Scientist: The target is a eukaryotic flavoprotein domain-containing protein: MSVVNVLLGVTGSVATIKLLELIDKLKSSFEAKQLKCEIRVVFTSKSKHFCDPTALPSNVQSFTDEDEWGHWKQKGDPVVHIDLRRWADVFVVAPLSANTLAKLANGLSDNLLTCVARAWDVQKPFIVFPAMNTLMWEHAFTSRHIATIVELGTVVVPPVSKELACGDTGVGALPPVDDVAKKVVEAARGELG

The starting minibinder is: LSPDDRRKLRLLFPLLPEYVREYTDAVKNGASPEVREERLRKVEYVHEAIVATLGGYDIDDDR

Predicted structure:
Amino acid sequence: MSVVNVLLGVTGSVATIKLLELIDKLKSSFEAKQLKCEIRVVFTSKSKHFCDPTALPSNVQSFTDEDEWGHWKQKGDPVVHIDLRRWADVFVVAPLSANTLAKLANGLSDNLLTCVARAWDVQKPFIVFPAMNTLMWEHAFTSRHIATIVELGTVVVPPVSKELACGDTGVGALPPVDDVAKKVVEAARGELG
Amino acid sequence: LSPDDRRKLRLLFPLLPEYVREYTDAVKNGASPEVREERLRKVEYVHEAIVATLGGYDIDDDR
């Protein structure tokens, strides 16, 4: 059974709370296509508000900015973002916060996740799922930044509308994790148009 | 921030990590969809309240 190496980035969006469920759905969605997946997770600093890296299954390795920072301290240490981009067959960011979207659109590489993105192999699939509150989603910068990363070859799956806890409805939510996993499998197999 | 906004944030900020942990634990322990949904609504409510108090800004990963 072929193995797909999935590098999954999570950012400072409340949708990161879905991470454990997304990991489960990724594994089952690849298995349904007779593929095994290996998952590594990259956390931004703020993503940890919504999921503790220690909550991950033992067979899912996590990476933080401190891992990249350790490289900075000692000559000869591995270059973590280069190792991750070499390992990965598909790069996924779900959720992609408005702030990280802006960084991707402008080529900033000030944390581990954006360093991987800045060094990403254009021949491998890179798929992102923006998720943010509705006011940020509707801001003119959001559409400009999305257009920029699409031009650079990133596949963007737009957020969905959701009824909020207060009863209002707005666009900006991460799609159901089943749909996210399905899109990732499609991206990894070269089936997105 | 107004003094009222600062008082609201002092009440809300401690709740977010506690509710996040409760949701994560419910998922890890295989809790029912109803329990998971209840825990998720608590997280979303506190998060939305914080964002509204901060004038629409998220607590994002600006480093």

All structures and binding changes here are computed predictions, not observations.

Might the E48A/D61Y variant be expected to bind the target more poorly?

Colleague: Yes, poorer binding is expected. In the starting design, the binder's Glu48 rests against the target's Leu164, while its tail residue Asp61 hydrogen-bonds to the target's Thr44, Thr100 and Asn99. A bulky tyrosine may not suit that polar site, but the variant has no reliable placement, and the two mutations can't be separated.

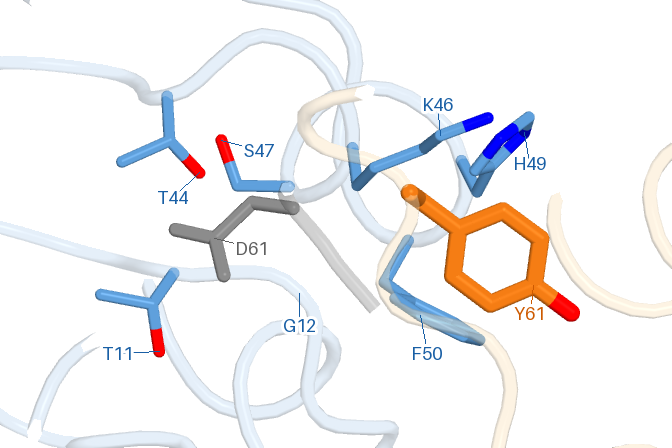
D61Y overlaid on the earlier pose near target Thr44, Lys46 and Phe50, with the old side chain gray, the new one orange and target residues blue. Throughout, dashed lines are the polar contacts of just the one model drawn; the discussion ignores those that don't recur across predictions.

Scientist: If V20D were made, would you predict a stronger or weaker binder?

Colleague: Weaker. Val20, on the binder's first helix, lies against the target's Phe50. The variant's position is uncertain, but burying a charge beside an aromatic ring is probably costly.

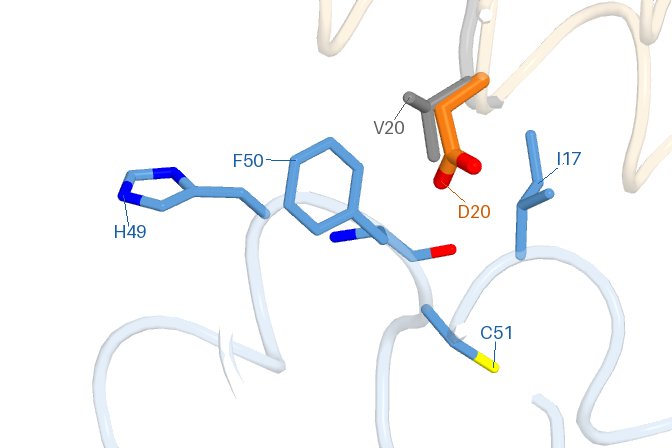
V20D overlaid on the earlier pose, near target Ile17 and Phe50.

Scientist: D4A/D62P: keep or toss, going by predicted binding?

Colleague: Either. Binding looks unaffected, so the starting design remains the current lead. The binder's position 4 makes no lasting contact with either side chain, and Asp62 only grazes the target. Its neighbor Asp61 trades the target's Thr44 and Lys46 for Met136, at no apparent net cost.

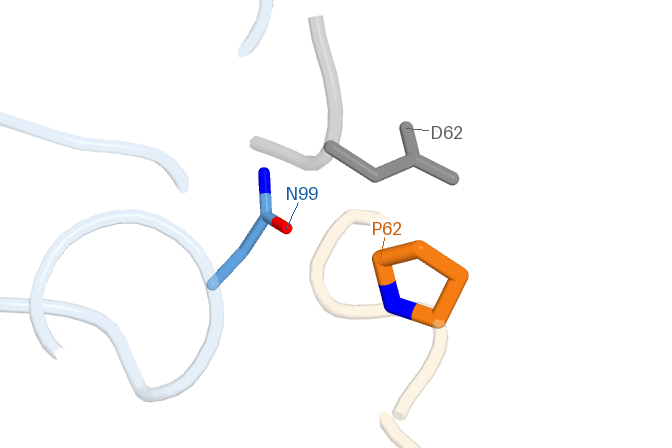
D62P near target Asn99, with the old binder overlaid on the new pose.

Scientist: Does V43I outperform the current lead in predicted binding?

Colleague: No, they perform alike, and Val43 stays. Both side chains reach from the binder's second helix to the target's Ile17. The first helix gains contacts with the target's His49, Asp52 and Thr54 but loses some with Ile17 and Glu21, which may even out.

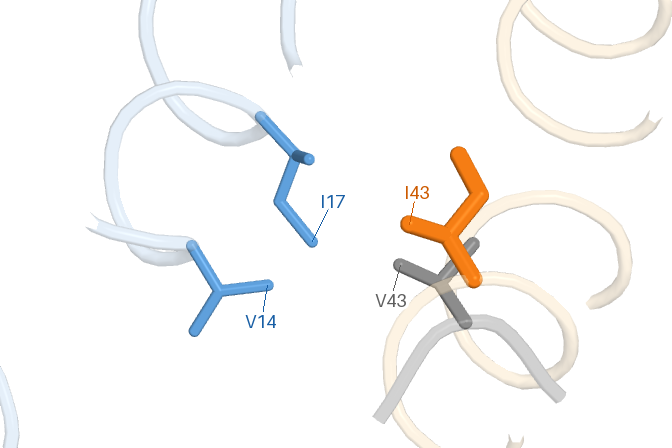
V43I beside target Val14 and Ile17.

Scientist: Might E44L/Y57R be expected to bind more poorly?

Colleague: No; it should bind better, and it becomes the current lead. On the binder's second helix, Glu44's salt bridge to the target's Lys162 gives way to a leucine touching the target's Val14. Covering that nonpolar side chain may be worth more than the charge pair. The binder's residue 57 has no steady partner before or after, though it could still contribute.

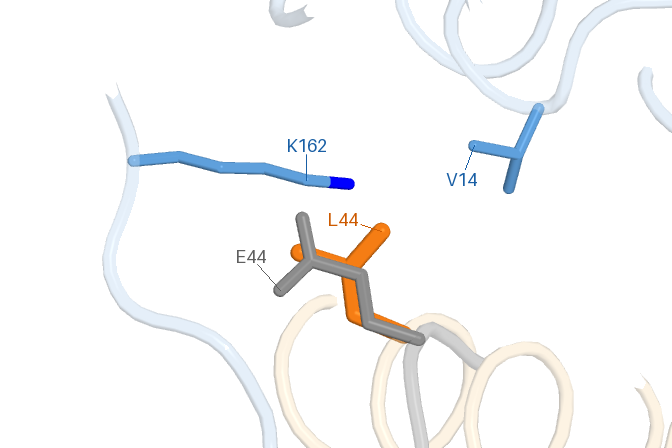
E44L with target Val14 and Lys162.

Scientist: With D61Y alone, would you predict a stronger or weaker binder?

Colleague: Weaker. In the current lead, the binder's Asp61 only brushes the target's Gly12, Lys46 and Asn99, yet with tyrosine the model can't settle on a pose. Those light contacts explain little, but this mutation is unfavorable even without E48A.

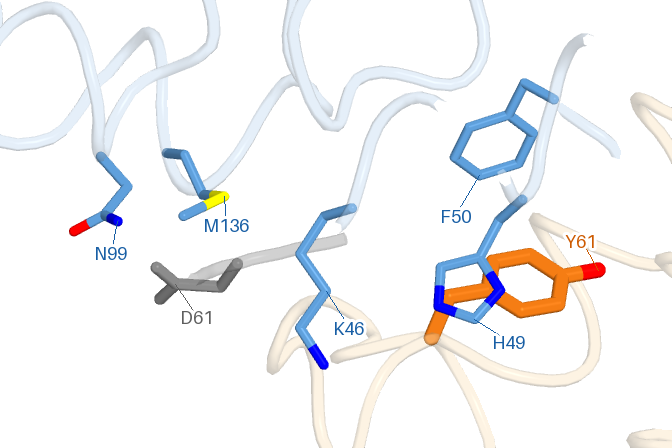
D61Y overlaid on the earlier pose, near target Lys46, Phe50 and Asn99.

Scientist: R36F/D60E: keep or toss, on the predictions?

Colleague: Toss; predicted binding worsens sharply, and no dependable pose emerges. The binder's Arg36 forms a salt bridge with the target's Glu21, which phenylalanine cannot do. Its Asp60 skims the target's Gly12 and Lys46, where a longer acid might fit badly. Either mutation could be responsible.

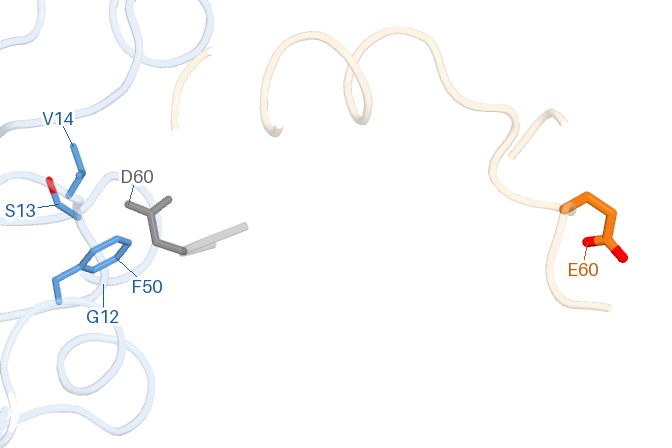
D60E overlaid on the earlier pose, near target Gly12, Ser13, Val14 and Phe50.

Scientist: Is V20I/D58E predicted to outperform the current lead?

Colleague: No, it underperforms. The binder's Ile20 meets the target's Ile17 and Phe50, just as valine does. In the tail, Glu58 engages the target's Met132, Asn133 and Met136 and hydrogen-bonds to the Asn133 backbone, where aspartate makes only glancing contact. So the contacts don't explain the decline, and a fuller interface need not be a better one.

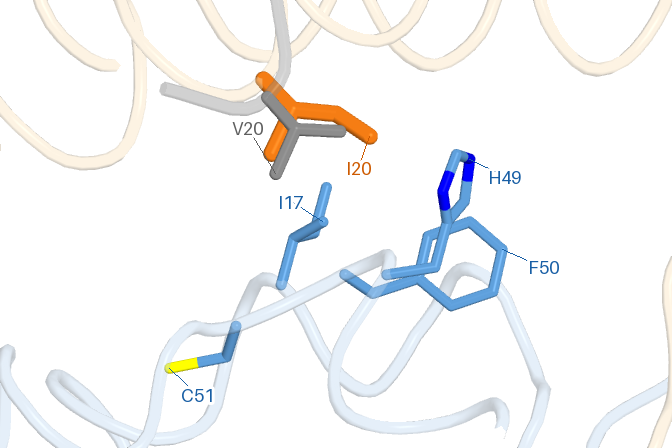
V20I near target Ile17, His49 and Phe50.

Scientist: Might Y23N be expected to bind more poorly?

Colleague: Yes, poorer binding is expected. Tyr23, on the binder's first helix, both covers the target's Ile17 and hydrogen-bonds to its Glu21. The variant can't be placed with confidence, but asparagine is probably too short and polar to do both jobs.

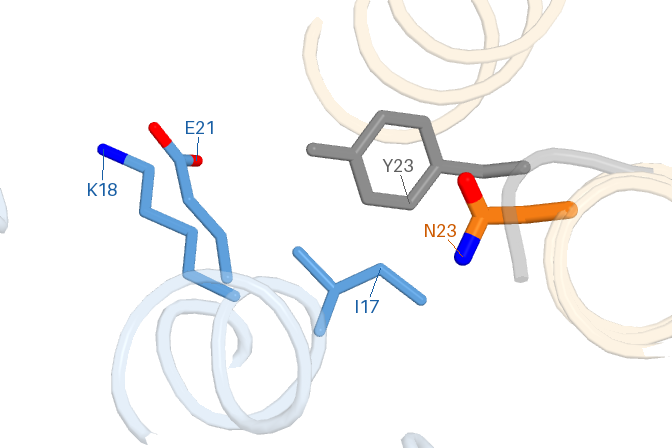
Y23N near target Ile17, Lys18 and Glu21.

Scientist: If Y45E were made, would you predict a stronger or weaker binder?

Colleague: Stronger, so it becomes the current lead. Neither side chain at this spot on the binder's second helix holds a steady contact. Elsewhere, the binder's Leu16 reaches the target's Phe50, while its Lys28 leaves the target's Ala55 and its Asp62 loses a salt bridge to the target's Lys103. The benefit may be indirect.

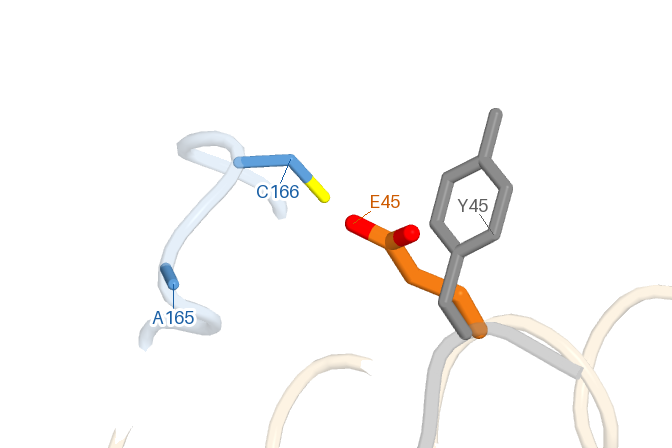
Y45E near target Ala165 and Cys166.

Scientist: K28Q/E48T: keep or toss, by modelled binding?

Colleague: Toss; modelled binding is far worse. The binder's Gln28 keeps lysine's contact with the target's Leu20 and adds a hydrogen bond to the target's Ala55 backbone. The binder's Thr48 touches the target's Ala165 and removes a negative charge close to its Asp168. That all sounds helpful, and although the binder's Leu16 loses the target's Phe50, the contacts hardly account for such a drop.

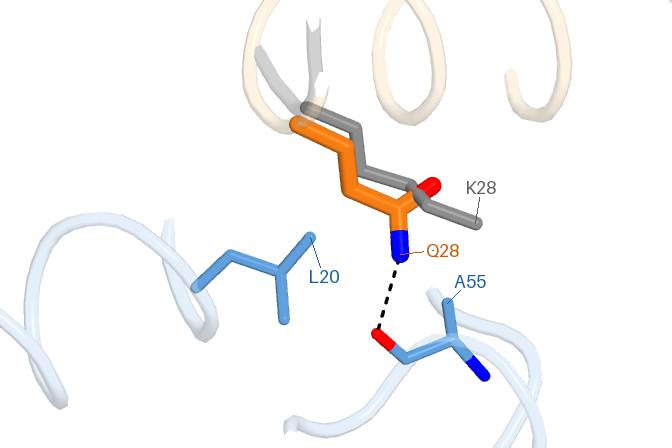
K28Q beside target Leu20 and Ala55.

Scientist: Does R36K/A52E outperform the current lead in the predictions?

Colleague: Yes, it outperforms, and it takes over as the current lead. Both mutations are on the binder's second helix. Lys36 keeps a positive charge just within reach of the target's Glu21, and residue 52 still has no steady partner. The binder's Leu40, Asp60 and Asp61 pick up the target's Val171, Ser13 and Asn99, respectively. Better seating may help, but neither mutation can be credited alone.

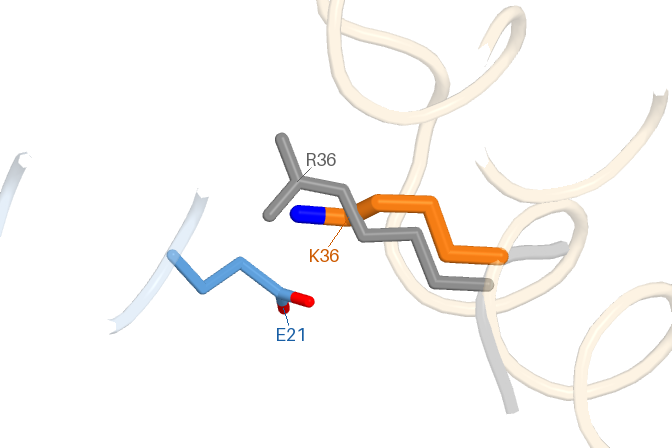
R36K near target Glu21.

Scientist: Might D58P be expected to bind more poorly?

Colleague: No; it should bind better, and it is carried forward. The binder's residue 58 still lies against the target's Met136, but proline offers a nonpolar ring and restricts the backbone, which may help set the tail's shape. The binder's Ile59 gains the target's Lys46 and His49, its Thr24 gains the target's Leu20, and its Asp60 moves away from the target's Gly12, Ser13 and Phe50.

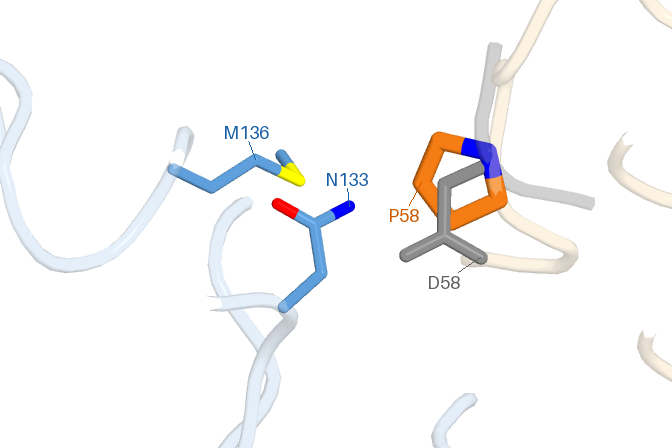
D58P beside target Asn133 and Met136.

Scientist: If V27W/D60E were made, would you predict a stronger or weaker binder?

Colleague: Much weaker. The binder's Asp60 now hydrogen-bonds to the target's Ser97 and the backbone of Ala98 and Asn99. Glutamate abandons these for the target's Gly12 to Val14 and Phe50. On the first helix, Trp27 extends valine's contact with the target's Glu21 to Leu20 and Asp24. The pose shifts, and the binder's Tyr23 loses its hydrogen bond to that Glu21. Extra bulk at either position could be the cause.

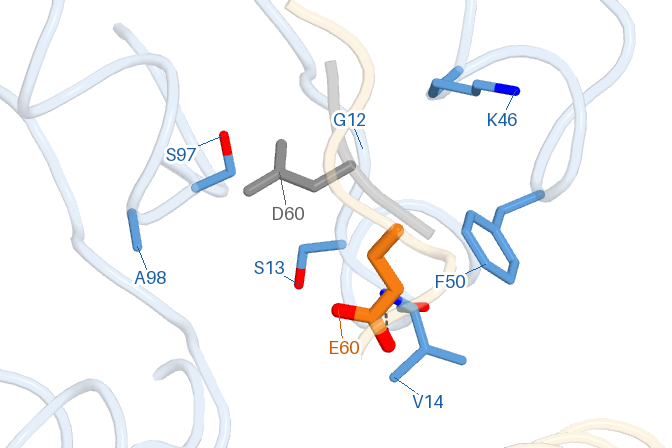
D60E among target Gly12, Ser13, Val14, Phe50, Ser97 and Ala98.

Scientist: D60H: keep or toss, going by computed binding?

Colleague: Toss; computed binding worsens. Histidine loses the aspartate's hydrogen bonds to the target's Ser97, Ala98 and Asn99 and finds no steady replacement. The binder's Ile59 also lets go of the target's Lys46 and His49. The site seems to suit a short carboxylate that can accept several hydrogen bonds.

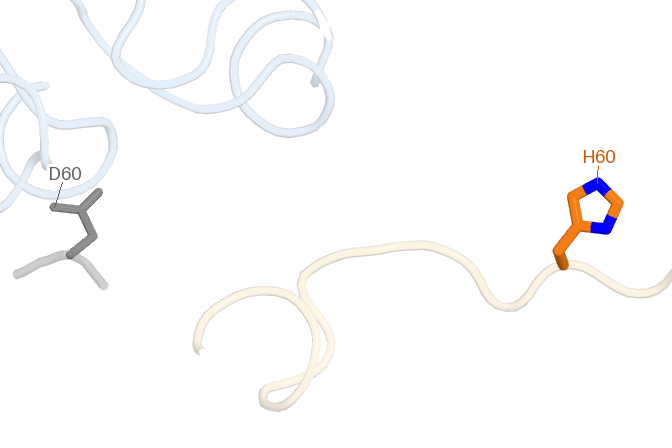
D60H with the old binder overlaid on the new pose and no target residue close enough to be drawn.

Scientist: Is D61W predicted to outperform the current lead?

Colleague: No, it underperforms. The binder's Asp61 now hydrogen-bonds to the target's Thr44 and the backbone of Gly12, Ser45 and Lys46. Tryptophan lies against the target's His49 and Phe50 instead. The pose moves, and the binder's Pro58 loses the target's Met136. Aromatic contact apparently can't replace that polar anchor.

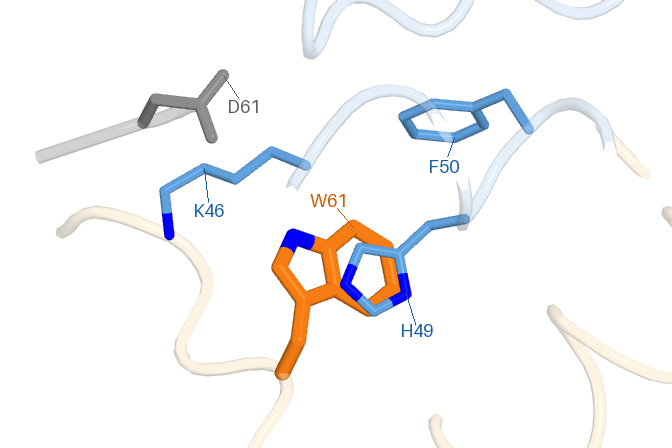
D61W near target Lys46, His49 and Phe50, with the old binder overlaid on the new pose.

Scientist: Might D61Y, made on this lead, be expected to bind more poorly?

Colleague: Yes, poorer binding is expected. Like tryptophan, tyrosine ends up against the target's His49 and Phe50, the binder shifts, and the aspartate's hydrogen bonds disappear. A hydroxyl on a large ring seems no substitute for a compact acid.

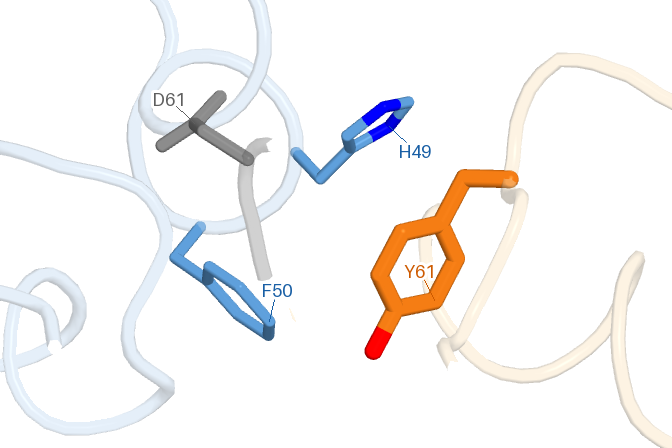
D61Y near target His49 and Phe50, with the old binder overlaid on the new pose.

Scientist: With E37S/G56D, would you predict a stronger or weaker binder?

Colleague: Much weaker, with no trustworthy pose. Glu37, on the binder's second helix, has no steady partner, and its Gly56 only grazes the target's Asn133. Glycine may permit a turn into the tail that aspartate resists, or serine may weaken the helix. The contacts can't decide between them.

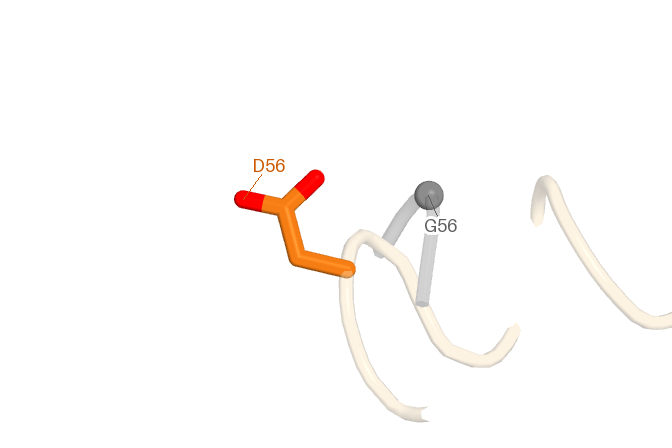
G56D overlaid on the earlier pose, with no target residue close enough to be drawn.

Scientist: Which design comes out best overall?

Colleague: The one carrying R36K/E44L/Y45E/A52E/Y57R/D58P. It is predicted to bind far better than the start, with a confidently modelled interface. Its sequence is: LSPDDRRKLRLLFPLLPEYVREYTDAVKNGASPEVKEERLRKVLEVHEAIVETLGGRPIDDDR

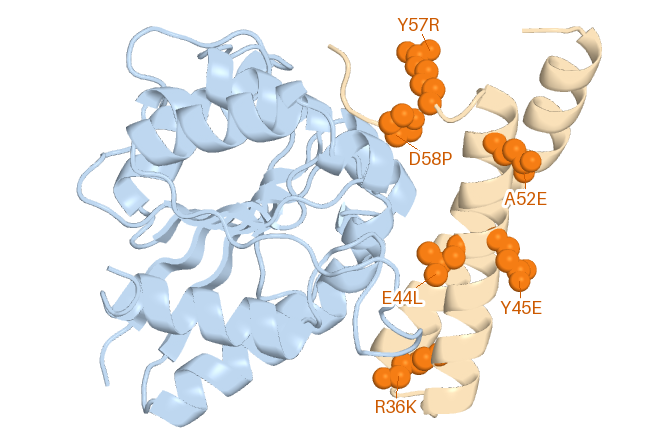
The final complex, with the target pale blue, the binder pale orange and side chains that differ from the start as orange spheres.

Scientist: So what does this target want from a binder?

Colleague: The predictions favor nonpolar cover for the target's Val14, Ile17 and Phe50, supplied by the binder's Val20, Leu40, Val43 and Leu44, along with His47. Isoleucine does about as well at 43. They also favor the binder's Tyr23, whose ring covers the target's Ile17 while its hydroxyl reaches Lys18 and Glu21.

In the binder's tail, they favor Pro58 against the target's Met136, Ile59 against its His49 and Phe50, and short acids at 60 and 61 to hydrogen-bond with the target's backbone, Ser97 and Thr44. Glutamate at binder position 45 is favored too, without a steady contact.

They argue against aspartate at binder position 20, asparagine at 23, histidine at 60 and large aromatics at 61. Glutamate at 60 and the loss of Gly56, Lys28 or Glu48 deserve caution, though those appear only in paired mutations.